# Antibody recognition of a charged helical surface on formate dehydrogenase

A protein surface rich in charged side chains is already well served by water, and a binder must repay every polar group it buries with a suitable partner. The site considered here, on a formate dehydrogenase from Sphingomonadaceae, poses this problem across several helices and their adjoining loops, where glutamates and aspartates mingle with arginines and small nonpolar residues.

The target sequence: MSDHAMMSTDERLAYMAEHILRNFATRGEDEAIEATAEHIGLYWDPSMKARATAMADEPGVPLSEAARAVFRRLGEEQPLT

The starting binder, an antibody Fv: VH: QVQLQESGPGLVKPSETLSLTCTVSGFSVSRYNSHWVRQAPGKGLEWLGVITRKGQTLYNTPFTSRLTISVDTSKNQFSLKLSSVTAADTAVYYCARQYNPPFDHWGQGTLVTVSS VL: EIVLTQSPDFQSVTPKEKVTITCRASQSVLLVLHWYQQKPDQSPKLLIKHASILQSGIPSRFSGSGSGTDFTLTINSLEAEDAATYYCQQSYSKPWTFGQGTKLEIK

Folding the sequences together gives this model.
């Protein structure tokens, strides 16, 4: 099946952020973005956080507006160590 | 248009407190992390510290006992106070905006000289 | 504290040549390394973020590469206006630190 094709790292990070956002969907958009960024800051490996923050500002990286907002919020608030 | 501008006295006596204000426009100081960086004449850049958009501060290790960074959201300003200054504190002082995460905008810098 | 060591400290170069400046970190900063240009009597200007991402408005002759501990800023065809001091900076771990700078002069 084509769904078994390997996802790139970027695609995987975007996918994971979307899933976490959906878990907070009942909070409203701004609060879901905040809660998702907080979750990522606490639980993702430093290399995943570093790549996610770069993705938010890299031209041509496909991200939903919500996932991009999450990754920008992460880069503004998160010490990466 | 995003702008940052440092202001304050250019001459400070040894043992006194250096006090600077950064006035920002084109964005709200409450939405971004705000930093101070300095540069001694002919030397490199030195990070001093940050105040986050949520009001938390963190200072570079040599400055933890002497440095205070604060924000006034009603004036769209943030400030630096450095106590007990010596000649080693003579530098150009910059304020800078953090944007994911490097400094995308800087003030023009203001020279502060510590001299008797 | 993470120390960033740039090389060379100083370089005099001819226009249109390729210039390479290196930055070595004392421990891994992953890709969280940025490059600034500072001309005399001016504030620094962001060139490259996240090791390799060109800042908006910066000419495409500038590029960055590397990850972990070894990073490179490249100017592919040097122009006279590129005479400046260049700094790397890590924002991986606080305190944030800068390299000591590399001064480029144009012959």
């Amino acid at each position: 099946m084509s769904d078994h094709a390997m996802m790139s790292t970027d695609e995987r990070l975007a996918y994971m952020a979307e899933h976490i956002l959906r878990n907070f969907a009942t909070r409203g958009e701004d609060e879901a973005i905040e809660a998702t960024a907080e979750h990522i800051g606490l639980y993702w490996d430093p290399s995943m956080k570093a790549r996610a923050t770069a993705m938010a500002d890299e031209p041509g990286v496909p991200l939903s507006e919500a996932a991009r907002a999450v990754f920008r919020r992460l880069g503004e608030e998160q010490p990466l160590t | 248009q995003v702008q940052l501008q440092e202001s304050g006295p250019g001459l400070v006596k040894p043992s006194e407190t250096l006090s600077l204000t950064c006035t920002v426009s084109g964005f709200s100081v409450s939405r971004y992390n705000s930093h101070w960086v300095r540069q001694a004449p002919g030397k490199g850049l030195e990070w001093l510290g940050v105040i986050t958009r949520k009001g938390q501060t963190l200072y570079n290790t040599p400055f933890t006992s002497r440095l205070t960074i604060s924000v006034d959201t009603s004036k769209n300003q943030f400030s630096l106070k450095l106590s007990s200054v010596t000649a080693a504190d003579t530098a150009v002082y910059y304020c800078a905006r953090q944007y994911n995460p490097p400094f995308d905008h800087w003030g023009q810098g203001t020279l502060v000289t510590v001299s008797s | 504290e993470i120390v960033l060591t740039q090389s060379p400290d100083f370089q005099s170069v001819t226009p249109k040549e390729k210039v390479t400046i290196t930055c070595r970190a004392s421990q891994s900063v992953l890709l969280v390394l940025h490059w600034y240009q500072q001309k005399p009597d001016q504030s620094p200007k962001l060139l490259i973020k996240h090791a390799s991402i060109l800042q908006s408005g910066i000419p495409s002759r500038f590029s960055g590469s590397g990850s972990g501990t070894d990073f490179t800023l490249t100017i592919n065809s040097l122009e006279a206006e590129d005479a400046a001091t260049y700094y790397c900076q890590q924002s991986y771990s606080k305190p944030w630190t800068f390299g000591q700078g590399t001064k480029l002069e144009i012959k």

All structures and effects described here are computed predictions about the interface, and none is measured. Each variant carries one replacement in the parent sequence, meaning the best design at that point. Antibody residues are marked heavy or light, and numbering runs sequentially along each chain, with no antibody scheme applied.

## Around the target's C-terminal loop and the Ala50 patch

The first variant changes heavy asparagine 33 to valine in CDR-H1, where the asparagine hydrogen bonds to the backbone of target Glu76. The predicted effect on affinity is detrimental, and the parent sequence stands. Valine only brushes Glu76. It has no polar side-chain group to offer the backbone, which probably accounts for the loss.

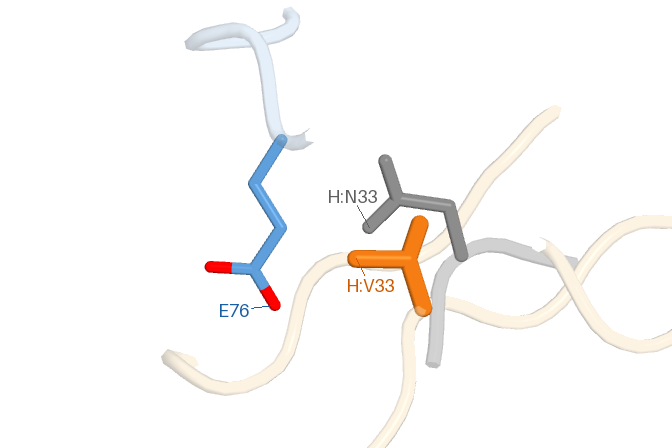
Heavy asparagine 33 to valine beside target Glu76, with the old side chain in gray, the new one in orange and the target in blue. Throughout, dashed lines are the polar contacts of just the one model drawn; the description keeps to bonds found in a majority of the models.

In CDR-L3, light lysine 94 to asparagine replaces a residue that grazes target Pro79. With this replacement, the binder is predicted to hold the target more avidly, and the variant becomes the parent sequence. The asparagine hydrogen bonds to the backbone of Pro79. That bond may contribute, although a neutral amide could simply suit this spot better than a long, charged chain.

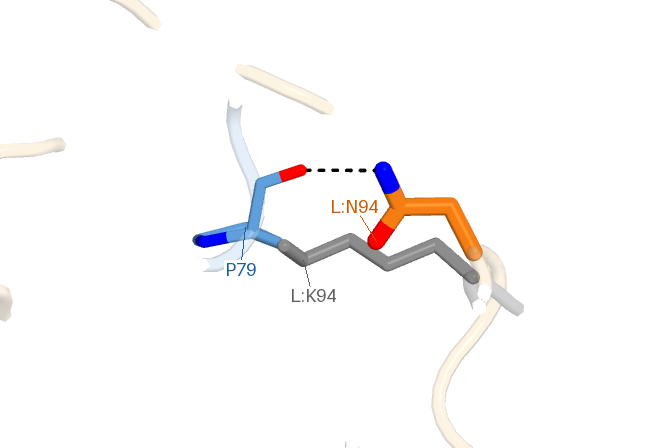
Light lysine 94 to asparagine beside target Pro79.

Light leucine 30 to glutamate alters a CDR-L1 residue resting on target Pro46 and Ala50. The modelled result is poorer binding, so leucine stays. Glutamate still lies against both and also reaches Ser47, while light Val32 and light Tyr92 gain contacts. A carboxylate is costly to strip of water, and this largely nonpolar patch probably fits leucine better despite the added contact.

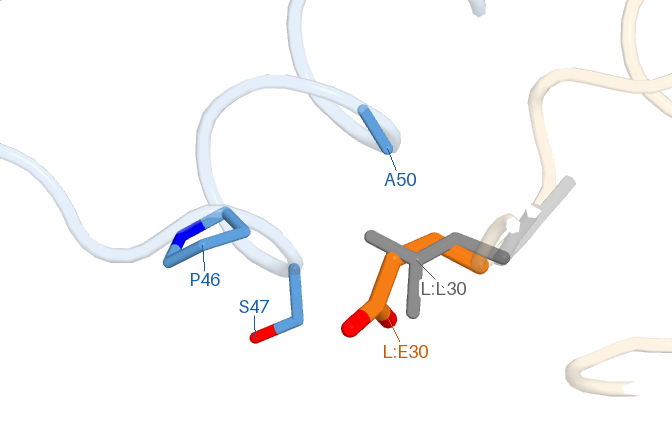
Light leucine 30 to glutamate with target Pro46, Ser47 and Ala50.

Light tryptophan 96 to methionine exchanges a CDR-L3 ring that leans on target Pro79 for a flexible chain. If tested, this variant is expected to come out about level with the parent sequence, which is retained. Methionine also leans on Pro79, suggesting that either hydrophobic side chain can supply this contact.

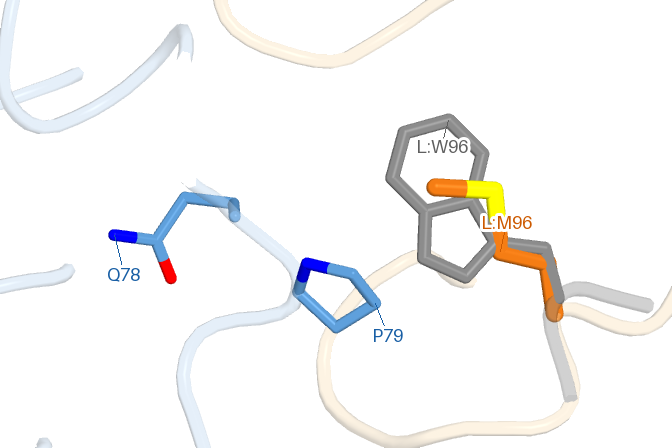
Light tryptophan 96 to methionine near target Gln78 and Pro79.

Heavy tyrosine 32 to histidine concerns a CDR-H1 residue in marginal contact with target Glu76. Computed affinity is essentially flat, and tyrosine is kept. Histidine is just as peripheral. Packing appears elsewhere, including heavy Gln56 and heavy Leu58 against target Leu80, but brings no evident advantage.

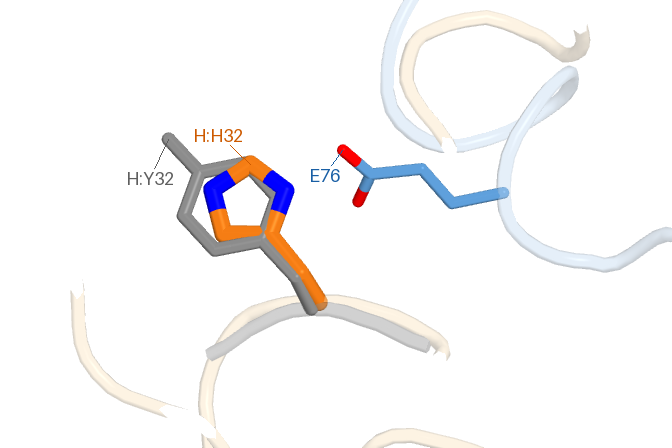
Heavy tyrosine 32 to histidine beside target Glu76.

## The Asp57 and Glu58 region and the Pro79 edge

Light serine 52 to tyrosine enlarges a CDR-L2 residue that has no consistent contact with the target. The predicted effect on affinity is beneficial, and the tyrosine joins light Asn94 in the parent sequence. It lies against target Glu58 and hydrogen bonds to both Arg51 and Glu58. The ring apparently spans a gap that serine cannot, delivering a hydroxyl able both to donate and to accept a hydrogen bond.

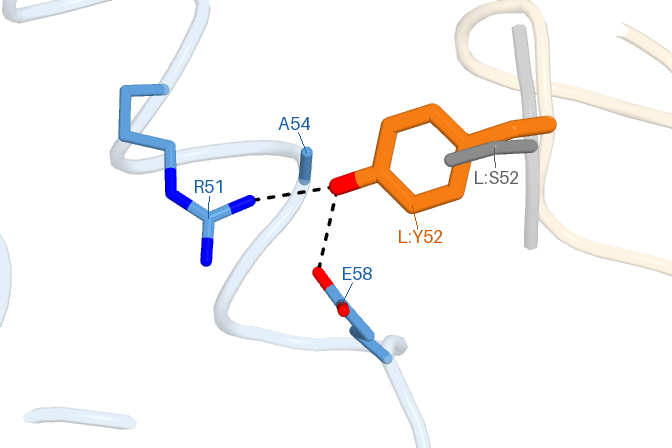
Light serine 52 to tyrosine with target Arg51, Ala54 and Glu58.

In CDR-H3, heavy tyrosine 99 to lysine replaces a residue that rests against target Arg72 and hydrogen bonds to it. With lysine, the binder is expected to bind much as before, and the parent sequence is unchanged. Lysine gives up both interactions and only skims target Asp57. The contacts do not explain why this costs so little.

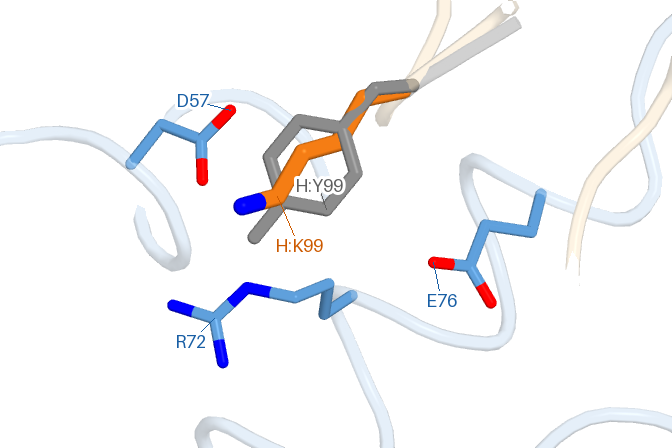
Heavy tyrosine 99 to lysine among target Asp57, Arg72 and Glu76.

Light asparagine 94 to glutamine lengthens an amide that, in the current parent's structure, sits against target Pro79 without the earlier hydrogen bond. The modelled result is binding largely unaffected, and asparagine remains. Glutamine makes only glancing contact with Pro79. The earlier gain may therefore owe more to exchanging lysine for a neutral residue than to a particular bond.

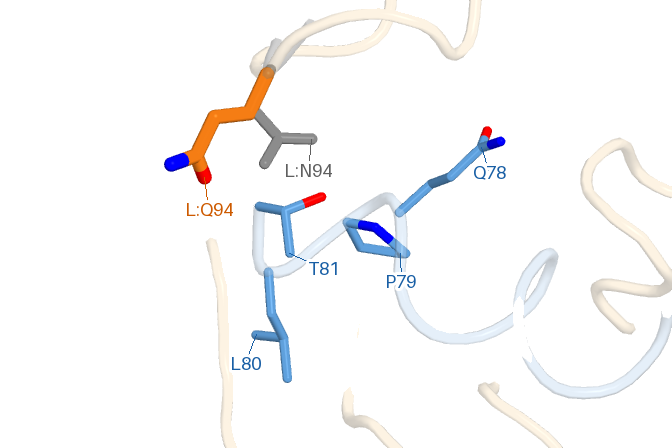
Light asparagine 94 to glutamine along target Gln78, Pro79, Leu80 and Thr81.

## The heavy-chain loops facing Glu34 and Thr53

Heavy lysine 54 to aspartate reverses the charge of a CDR-H2 residue that forms a salt bridge with target Glu34. If tested, the variant is predicted to fall far behind the parent sequence, and it is set aside. No reliable bound arrangement emerges, so its contacts cannot be described. A likely cause is that aspartate turns attraction into repulsion beside the target's cluster of glutamates.

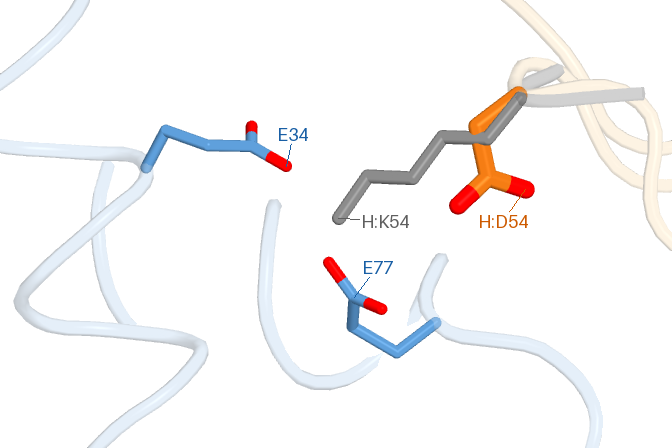
Heavy lysine 54 to aspartate, superimposed on the parent's pose, with target Glu34 and Glu77.

Heavy asparagine 100 to glutamine adds a methylene to a CDR-H3 residue that hydrogen bonds to target Asp57 and to the backbone of Thr53. Computed affinity drops sharply, and asparagine is retained. Glutamine keeps the Asp57 bond and meets target Arg72, but loses the backbone bond. A helical backbone has little freedom to follow a displaced amide, so side-chain length is probably critical here.

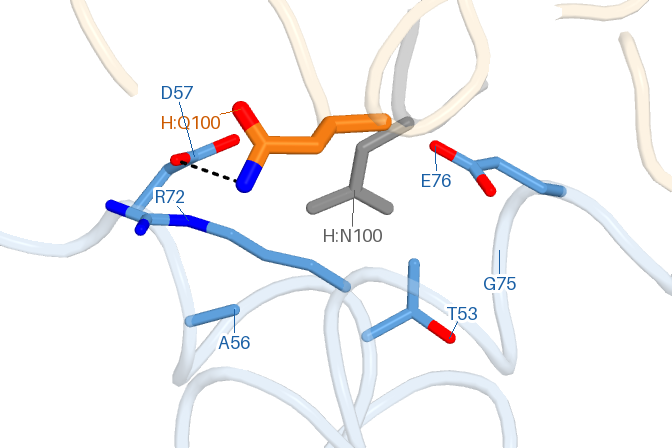
Heavy asparagine 100 to glutamine among target Thr53, Ala56, Asp57, Arg72, Gly75 and Glu76.

## The light chain along the Pro46 to Glu58 stretch

Light tyrosine 52 to tryptophan changes the ring that lies on target Glu58 and hydrogen bonds to Arg51 and Glu58. The predicted effect on affinity is strongly detrimental, so tyrosine stays. Tryptophan still covers Glu58 but makes neither bond. This suggests that tyrosine's value lies in its well-placed hydroxyl, for which aromatic bulk is no substitute.

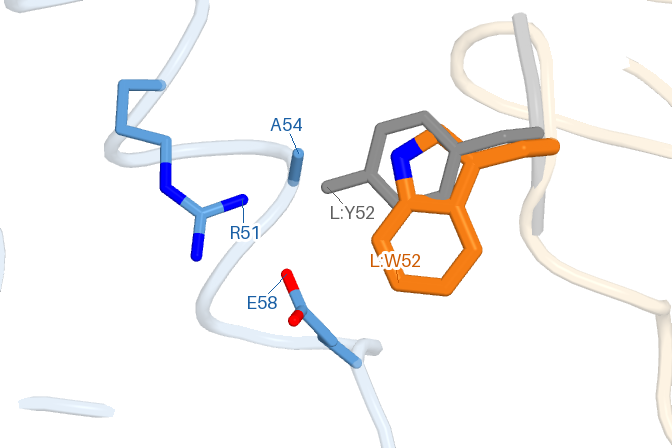
Light tyrosine 52 to tryptophan with target Arg51, Ala54 and Glu58.

Light leucine 30 to methionine revisits the contact with target Pro46 and Ala50. With methionine, the binder is expected to bind less avidly, and leucine is again kept. The new side chain touches Ser47 and Ala50 but leaves Pro46. Since both a charged and a nonpolar replacement fall short, leucine's compact, branched shape seems to matter along with its hydrophobicity.

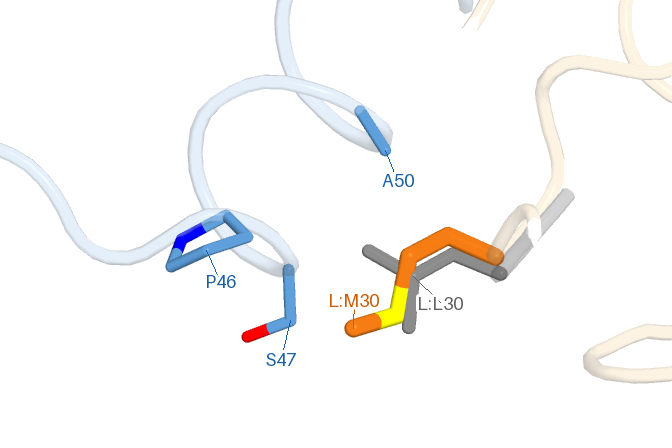
Light leucine 30 to methionine with target Pro46, Ser47 and Ala50.

## The Thr53 surface and the glutamate cluster

Heavy proline 101 to methionine replaces a CDR-H3 residue that scarcely reaches target Gly75. The modelled result is improved binding, and this variant becomes the parent sequence. Methionine nestles against target Thr53, Gly75 and Leu80, plausibly filling space that proline leaves open. Elsewhere, heavy Arg31 gains a salt bridge to target Asp30 and heavy Lys54 gains bridges to target Glu38 and Glu77, while heavy Tyr99 loses its hydrogen bond to target Arg72. Part of the benefit may thus come from a wider resettling of the heavy chain.

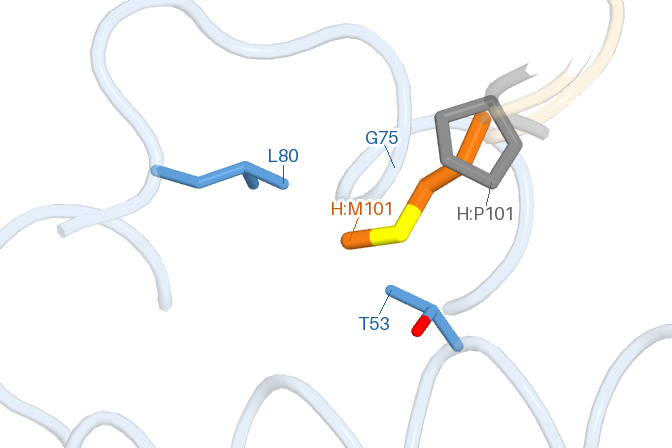
Heavy proline 101 to methionine with target Thr53, Gly75 and Leu80.

Heavy arginine 53 to asparagine shortens a CDR-H2 residue that forms salt bridges with target Glu34, Glu76 and Glu77. If tested, this variant is expected to come out behind the parent sequence, which stands. Asparagine finds no lasting contact, and heavy Arg31 loses its bridge to target Asp30. The small amide is probably too short to reach the target from here.

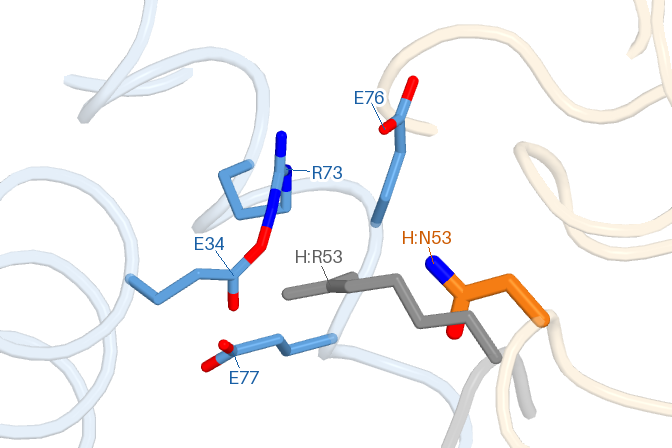
Heavy arginine 53 to asparagine near target Glu34, Arg73, Glu76 and Glu77.

Light histidine 50 to tyrosine enlarges a CDR-L2 ring seated on target Thr53 and Ala54. Computed affinity goes down, and histidine remains. Tyrosine touches the same residues, so the local contacts offer no explanation. Salt bridges from heavy Arg31 to target Asp30 and from heavy Arg53 to target Glu76 disappear, hinting that the larger ring shifts how the antibody sits.

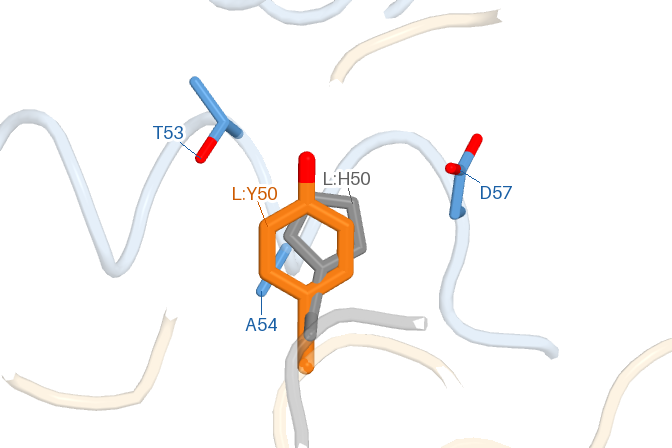
Light histidine 50 to tyrosine with target Thr53, Ala54 and Asp57.

Heavy arginine 53 to tyrosine puts a neutral ring in place of the charge that bridges target Glu34, Glu76 and Glu77. No appreciable effect on affinity is predicted, and arginine is kept. Tyrosine lies against target Glu34 and Arg73 and hydrogen bonds to Glu77. Heavy Arg31 gains a backbone hydrogen bond to target Arg73, while heavy Lys54 loses its bridge to Glu34. Set beside the asparagine variant, this suggests that a long polar side chain can make up for the missing charge.

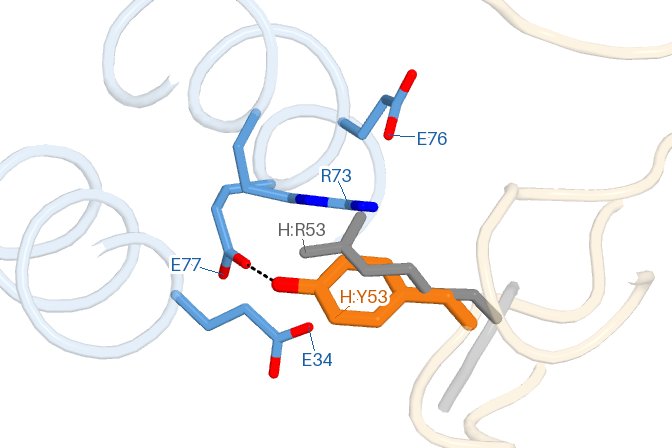
Heavy arginine 53 to tyrosine near target Glu34, Arg73, Glu76 and Glu77.

## The interface as a whole

The best design overall carries light lysine 94 to asparagine, light serine 52 to tyrosine and heavy proline 101 to methionine. It is predicted to bind far better than the starting antibody, and its interface is modelled with confidence.

Its sequence: VH: QVQLQESGPGLVKPSETLSLTCTVSGFSVSRYNSHWVRQAPGKGLEWLGVITRKGQTLYNTPFTSRLTISVDTSKNQFSLKLSSVTAADTAVYYCARQYNMPFDHWGQGTLVTVSS VL: EIVLTQSPDFQSVTPKEKVTITCRASQSVLLVLHWYQQKPDQSPKLLIKHAYILQSGIPSRFSGSGSGTDFTLTINSLEAEDAATYYCQQSYSNPWTFGQGTKLEIK

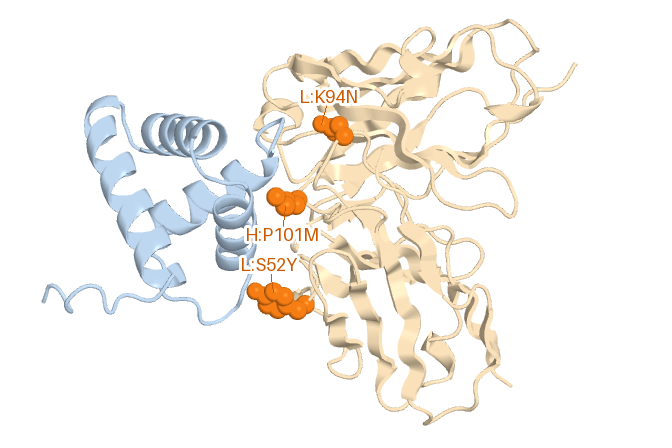
The whole final complex, with the target in pale blue, the binder in pale orange and the side chains that differ from the start as orange spheres.

For this target, the predictions favor positive charge facing the glutamate cluster. Heavy 54 is best left as lysine, and an acid there is to be avoided. Heavy 53 appears to need reach, which arginine or tyrosine supplies and asparagine does not.

They also favor precisely placed hydrogen bonds: asparagine at heavy 33 for the backbone of target Glu76, asparagine at heavy 100 for target Asp57 and the Thr53 backbone, and tyrosine at light 52 for target Arg51 and Glu58. At the latter two positions, even a seemingly conservative replacement carries a large predicted cost.

For packing, the preferred residues are a flexible methionine at heavy 101, a branched leucine at light 30 rather than glutamate or methionine, and histidine at light 50 rather than the larger tyrosine. Light 94 fares better with a neutral amide than with lysine, while heavy 32, heavy 99 and light 96 each tolerate the one alternative examined. Added bulk is favored where it reaches unused target surface, and is best avoided where it would displace a hydrogen bond that anchors the interface.